# Shaping a nanobody against a DUF3717 protein

The target, a DUF3717 domain-containing protein from Rhizobiaceae: MSFLSDMALEQTEIDIVYRALDLWCREIGAPIDSTDGRDVATVLLALYKTGHTNETALLAAMRRINPEGPIPASR

The starting nanobody: EVQLVESGGGLVQPGGSLRLSCAASGVTSGTYAMGWFRQAPGKGREFVATHIKTRMIDRTNYADSVKGRFTISRDNAGNSVYLQMNSLRAEDTAVYYCLFLNIKVSRGLIVYEYWGQGTQVTVSS

A model of the two together, with the target as the first chain:
């Protein structure tokens, strides 16, 4: 299992994704602990895994995918 | 718990095709990120393809080295993801791994990364 565990995100990497998530959610007015927050987090994690490994790169990539932001949470 | 089982690897000549499958169990439908990564001998694991699905986003992404040759897809009703690999080259030789990302957002971000055991793809004359 040691080989596969080397691919797991470290806490510093999770913190990078969390900061991007927090900033995005604040901008759109959605609670992080919401359906919108989970959707955004999922996308940001995938973007991180594909090479967008800092906050600025994550947010830029997210804007290209969804230039108007995620659908605001109402749930 | 999530379990991922890859299959479909094998030995193939350059220019050939293979279709990899990743059967996922324990996966909740709706929002997900699934994908394929590969690791060649002596190299780190590299991104190949992803499928990201949310309520409003349904997007695939590919590494530049595989664009136009590989296609990621998913079963409509099932929890399986596929990688169709065409026009294979020696440089595609690697162990291919399926990845599924599950997350929980509360007072922080809890990330669950699920990887399969890998399936060997060898492209050789």
């Amino acid at each position: 299992m040691s080989f596969l565990s080397d691919m797991a995100l470290e806490q510093t990497e999770i913190d990078i994704v969390y900061r991007a998530l927090d900033l995005w959610c604040r901008e759109i007015g959605a609670p992080i602990d919401s359906t919108d927050g989970r959707d955004v987090a999922t996308v940001l994690l995938a973007l991180y895994k594909t090479g967008h490994t800092n906050e600025t790169a994550l947010l830029a990539a997210m804007r290209r995918i969804n230039p108007e932001g995620p659908i605001p949470a109402s749930r | 718990e999530v379990q991922l089982v890859e299959s479909g690897g094998g030995l193939v000549q350059p220019g050939g095709s293979l279709r990899l499958s990743c059967a996922a169990s324990g996966v909740t439908s709706g929002t997900y990120a699934m994908g394929w990564f590969r690791q060649a001998p002596g190299k780190g694991r590299e991104f190949v393809a992803t499928h990201i699905k949310t309520r409003m986003i349904d997007r695939t992404n590919y590494a530049d080295s595989v664009k136009g040759r590989f296609t990621i897809s998913r079963d409509n009703a099932g929890n399986s993801v596929y990688l169709q690999m065409n026009s294979l080259r020696a440089e595609d030789t690697a162990v291919y791994y399926c990845l599924f990302l599950n997350i929980k957002v509360s007072r922080g971000l809890i990330v669950y990364e699920y990887w399969g055991q890998g399936t060997q793809v060898t492209v050789s004359s």

The site is mostly helical. It includes a nonpolar patch around target I14, V17 and Y18, a helix running from T35 to T50 that mixes charged and nonpolar side chains, and an N-terminal loop. Numbering is sequential along each chain, not by an antibody scheme.

All structures and all shifts in binding here are computed, with no experiment to confirm them. Each mutant is made from the parent sequence, the best nanobody so far.

## CDR3 at the target's loop and nonpolar patch

Problem: What does E113V do, trading an acid in CDR3 for a small nonpolar side chain?

Solution: It makes a far poorer predicted binder. In the parent sequence, E113 rests on target A8, hydrogen-bonds to the L9 backbone and forms a salt bridge with K49. Valine can supply neither polar link, a likely cause, though the mutant cannot be placed reliably on the target.

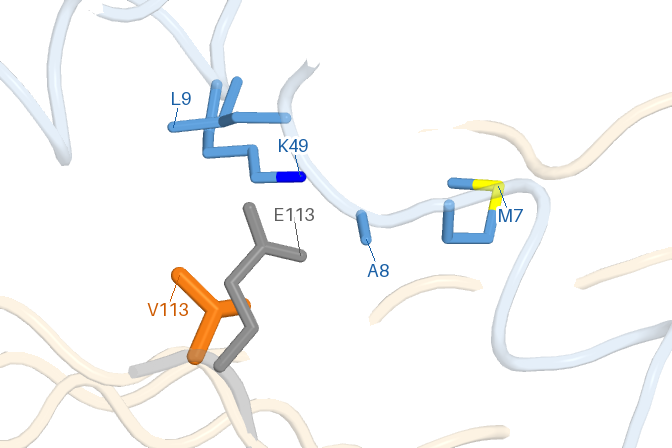
E113V laid onto the parent's pose, with the old side chain gray, the new one orange and target M7, A8, L9 and K49 blue. In every panel, a dashed line is a polar contact in that particular model; the text follows the consensus of the predictions, so the two can differ.

Problem: How does L101I+L109F fare, with two nonpolar swaps in CDR3?

Solution: This mutant is a poorer predicted binder. F109 keeps leucine's contacts with target I14, V17 and Y18 and adds L21. However, I101 holds target L45 while losing K49, and binder E113 slips off target A8. Neither swap can be blamed alone.

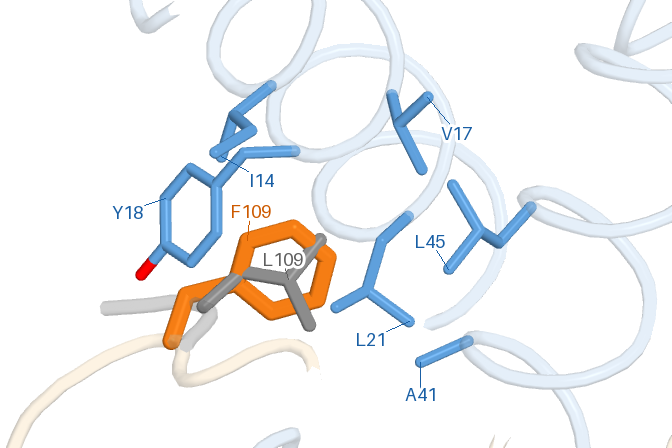
L109F among target I14, V17, Y18 and L21.

Problem: What about E113D, which keeps the charge on a shorter side chain?

Solution: A poorer predicted binder results. D113 still pairs with target K49 but loses A8 and the hydrogen bond to the L9 backbone. Charge alone seems insufficient: glutamate's extra carbon probably lets it reach both loop and helix.

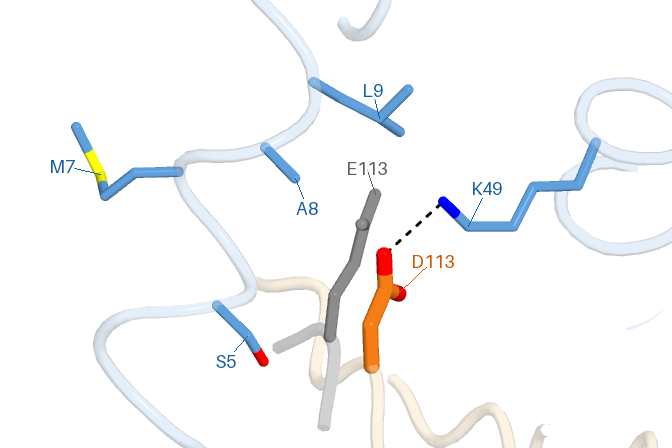
E113D beside target A8, L9 and K49.

Problem: Where does T31S+L109F land, trimming a CDR1 residue and enlarging one in CDR3?

Solution: Predicted binding is about the same, and the parent sequence stays. S31 keeps the hydrogen bond to target D39 and adds one from its backbone to R38, but loses threonine's packing against D39 and T42. F109 gains target L21 and A41. The swaps may offset each other, or both may matter little.

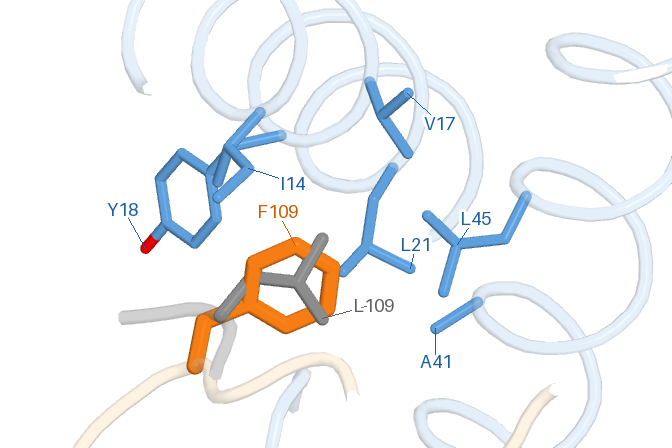
L109F with target I14, V17, Y18, L21 and A41.

## Facing the helix around target T42

Problem: What happens when I103G removes a CDR3 side chain altogether?

Solution: The mutant is a far better predicted binder and becomes the parent sequence. I103 lies against target R38, A41 and L45, whereas G103 hydrogen-bonds through its backbone to T42. Binder N102, V105 and L109 also gain contacts, with target T42, D33 and L45 respectively. Losing bulk plausibly lets the loop settle closer to the helix.

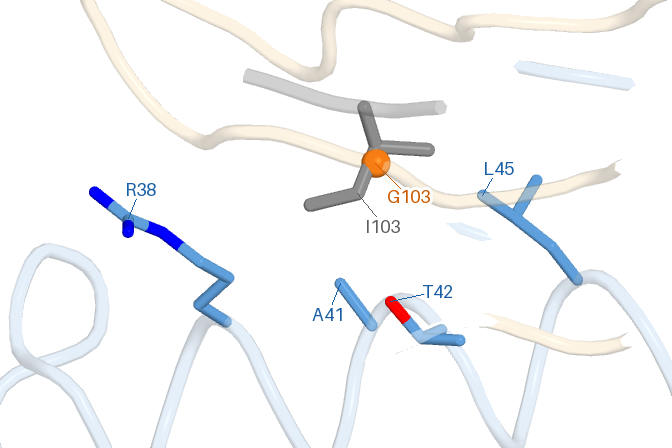
I103G facing target R38, A41, T42 and L45.

Problem: How does I52Y+G103V compare, with a ring in CDR2 and a branched residue in CDR3?

Solution: It is a much poorer predicted binder. Y52 keeps target V43 and A46 and adds I65. V103 touches target A41, T42 and L45, and its backbone hydrogen bond moves from T42 to R38. Despite other new contacts, binder N102 loses target T42 and binder L109 loses target L45. Valine may displace the loop, but tyrosine could share the blame.

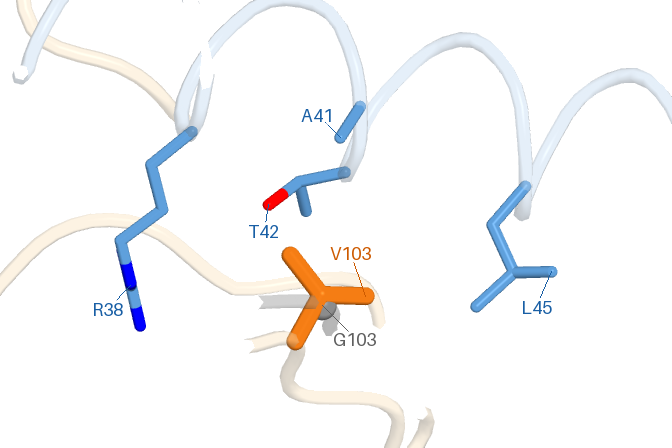
G103V against target R38, A41, T42 and L45.

## The middle of CDR3 and neighbouring CDR1

Problem: What follows from L109P, a proline in CDR3?

Solution: This gives a far poorer predicted binder. L109 spans target I14, V17, Y18 and L45, while proline only grazes Y18. Binder Y97, N102 and W115 lose contacts too. Proline probably leaves the nonpolar patch uncovered, and its constrained backbone may reshape the loop.

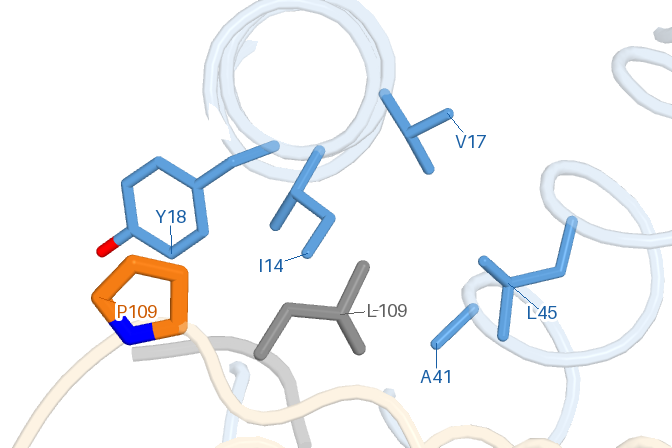
L109P near target I14, V17, Y18 and L45.

Problem: And G108R, which puts a long, charged side chain next door?

Solution: The mutant is neither a better nor a poorer predicted binder, so it is set aside. G108 only brushes target Y18, and arginine finds no lasting partner, perhaps because it faces solvent. Binder V105 and L109 lose target D33 and L45 respectively, at no evident cost.

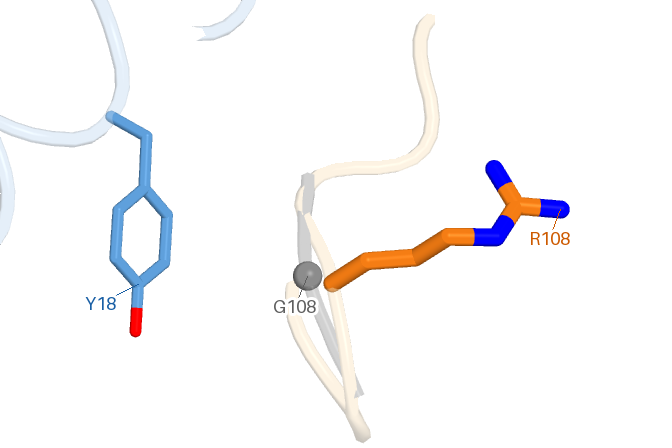
G108R near target Y18.

Problem: What do the two tyrosines of T31Y+N102Y do in CDR1 and CDR3?

Solution: They leave predicted binding roughly unchanged and are not kept. Y31 gives up threonine's hydrogen bond to target D39 and its packing against D39 and T42. N102 rests on target T42, while Y102 merely skims T42 and L45. The contacts do not explain why these losses are tolerated.

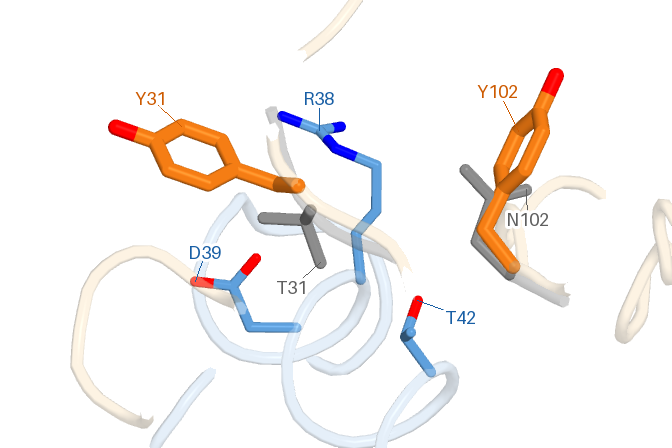
T31Y+N102Y with target R38, D39 and T42.

Problem: How does Y32I fare, replacing a CDR1 ring with a branched chain?

Solution: It yields a poorer predicted binder. I32 sits against target T42, which tyrosine hardly reaches, but binder N102 loses its own contact there. The two loops may be competing for the same spot.

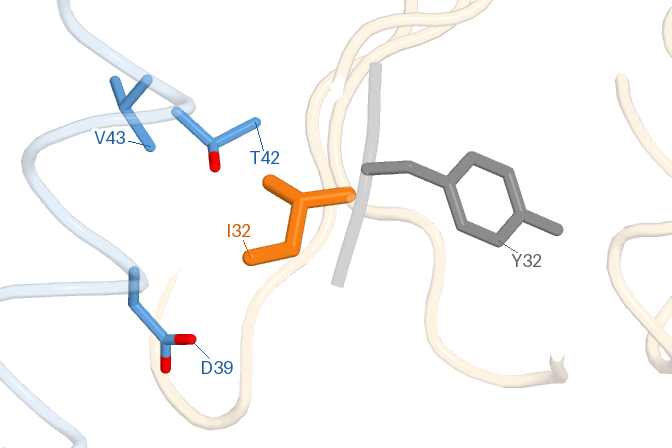
Y32I beside target D39, T42 and V43.

Problem: What comes of L109F+V111E, a ring and an acid in CDR3?

Solution: The pair makes a far poorer predicted binder. In the parent sequence, L109 covers the nonpolar patch and V111 touches target I14 and L45. Neither replacement holds a stable contact. Since F109 engages the patch in other mutants, the likelier cause is glutamate, whose charge is costly to bury among nonpolar residues.

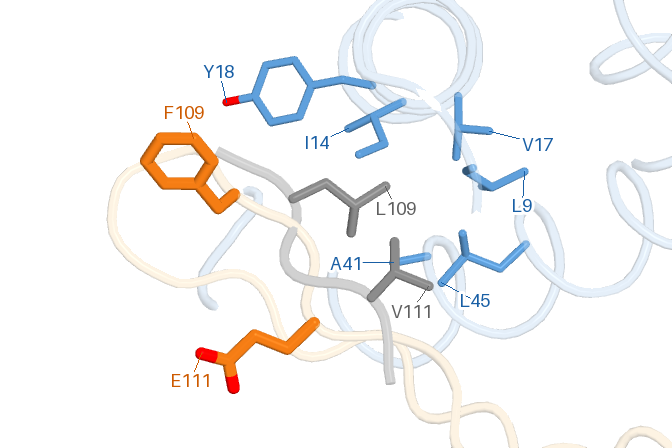
L109F+V111E with target L9, I14, V17, Y18 and L45.

Problem: What of T31N+V111I, which keeps a CDR1 position polar and a CDR3 position nonpolar?

Solution: The result is a poorer predicted binder. N31 hydrogen-bonds to target D39 and T42 but loses threonine's packing, and I111 adds target L9. Meanwhile binder L109 loses target Y18, and binder E113 loses target A8 and the L9 backbone bond. Isoleucine may crowd its neighbours, though its effect is not isolated.

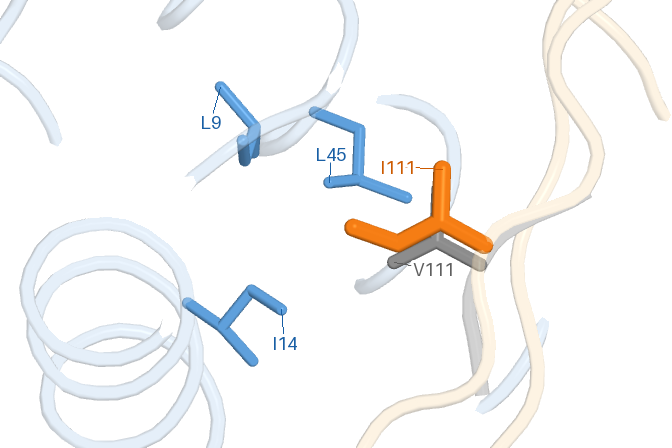
V111I among target L9, I14 and L45.

## CDR2 and CDR3 across the helical face

Problem: How does T50N+L109F do, with an amide in CDR2 and a ring in CDR3?

Solution: It is a better predicted binder, and both swaps enter the parent sequence. F109 keeps all of leucine's partners and adds target L21 and A41. Binder N50, like the threonine before it, only grazes target T50, and now also A46. Binder L99 and K104 gain target K49 and R38 respectively. Fuller coverage of the patch may help, but F109 brings no gain in earlier pairings, so context seems to matter.

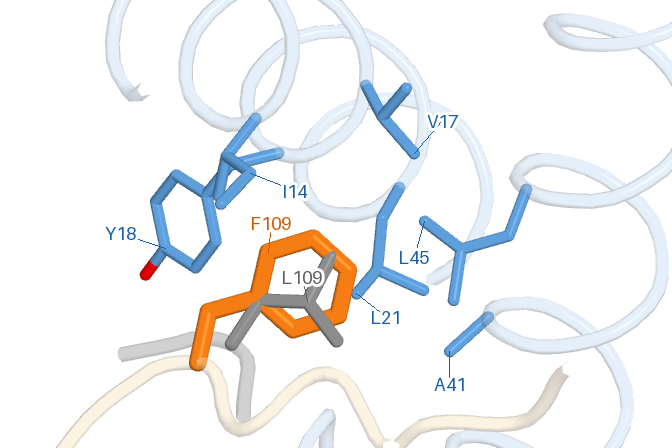
L109F against target I14, V17, Y18, L21, A41 and L45.

Problem: What does G103Y do in this new parent sequence?

Solution: A much poorer predicted binder emerges. G103 now sits only lightly against target R38, A41, T42 and L45. Tyrosine presses on R38, A41 and L45 and hydrogen-bonds to the R38 backbone, yet binder N102 and K104 lose target T42 and R38 respectively. As with isoleucine and valine, bulk here seems to hold neighbouring residues off the helix.

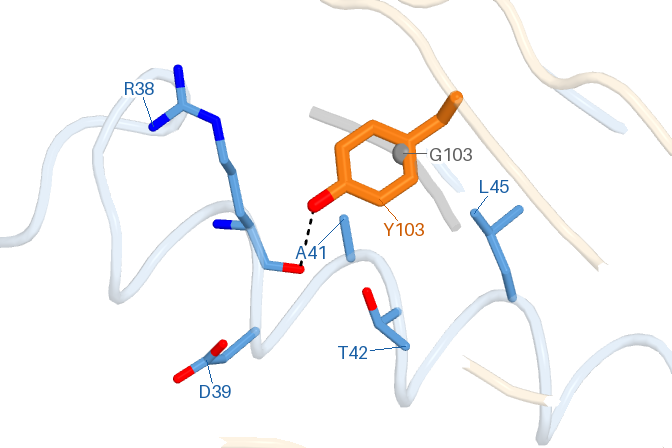
G103Y facing target R38, A41, T42 and L45.

Problem: Where does N50I+L101I land, placing isoleucine in both CDR2 and CDR3?

Solution: This mutant is a better predicted binder and takes over as the parent sequence. I50 settles against target A46 and T50, which asparagine only skims. I101 touches target L45 and K49, where leucine in this parent reaches just L45. Because L101I also appears in a poorer mutant, I50 is a tempting explanation, but neither swap is tested alone.

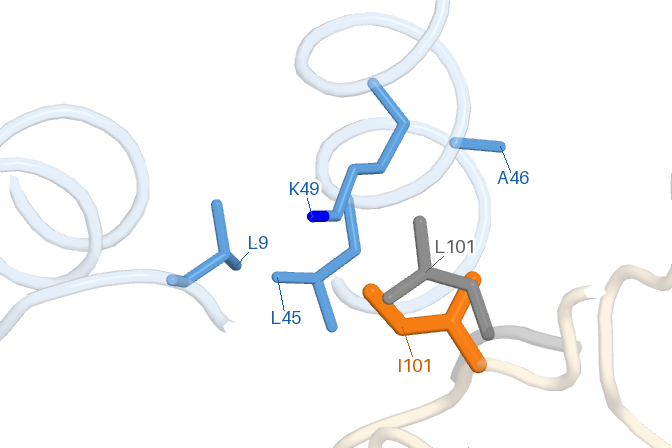
L101I near target L45, A46 and K49.

Problem: What does R59K change, exchanging one positive CDR2 residue for another?

Solution: Predicted binding stays about level, and arginine is retained. Both side chains lie against target I65, but only arginine hydrogen-bonds to its backbone. That bond appears to contribute little.

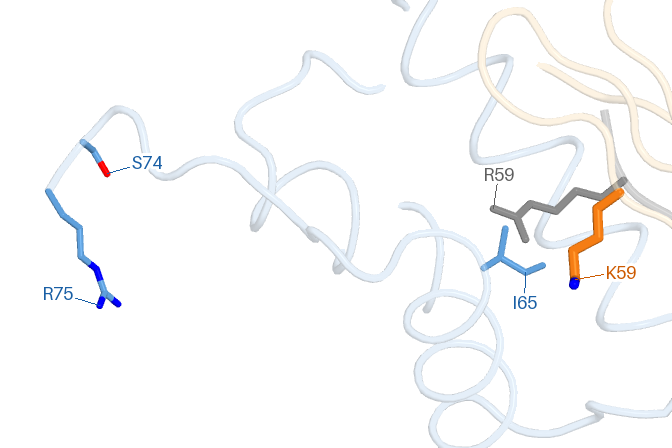
R59K beside target I65, S74 and R75.

## The whole interface

The best design carries T50I+L101I+I103G+L109F. It is a far better predicted binder than the starting nanobody, and its interface is modelled with confidence.

Its sequence: EVQLVESGGGLVQPGGSLRLSCAASGVTSGTYAMGWFRQAPGKGREFVAIHIKTRMIDRTNYADSVKGRFTISRDNAGNSVYLQMNSLRAEDTAVYYCLFINGKVSRGFIVYEYWGQGTQVTVSS

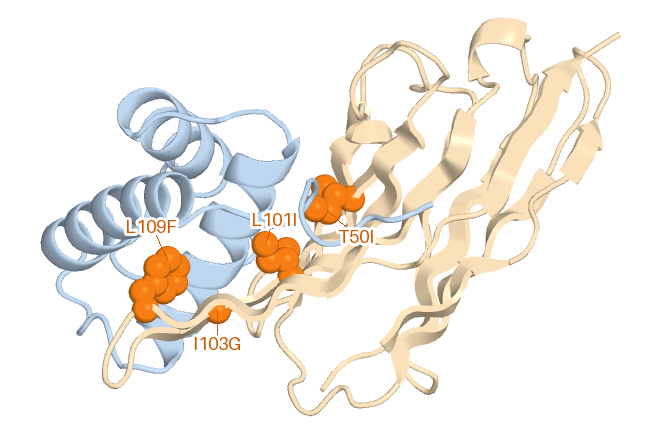
The final complex, with the target pale blue, the binder pale orange and side chains that differ from the start as orange spheres.

So what does this target want? The predictions favor a CDR3 that combines nonpolar coverage with room to approach the helix. Glycine at binder position 103 is the clearest single gain. Position 109 suits a large nonpolar side chain, leucine or phenylalanine, over target I14, V17 and Y18, with valine nearby at binder 111. At 113, glutamate is favored, reaching both target K49 and the L9 backbone. Isoleucines at binder 50 and 101 are favored as a pair, along the helix from target L45 to T50.

The predictions argue against bulk at binder 103, proline at 109, a shorter or nonpolar residue at 113, isoleucine at 32 and, probably, an acid at 111. Binder positions 31, 59 and 108 look more tolerant. Above all, they favor judging a swap by the whole interface, since a side chain can gain contacts while its neighbours lose theirs.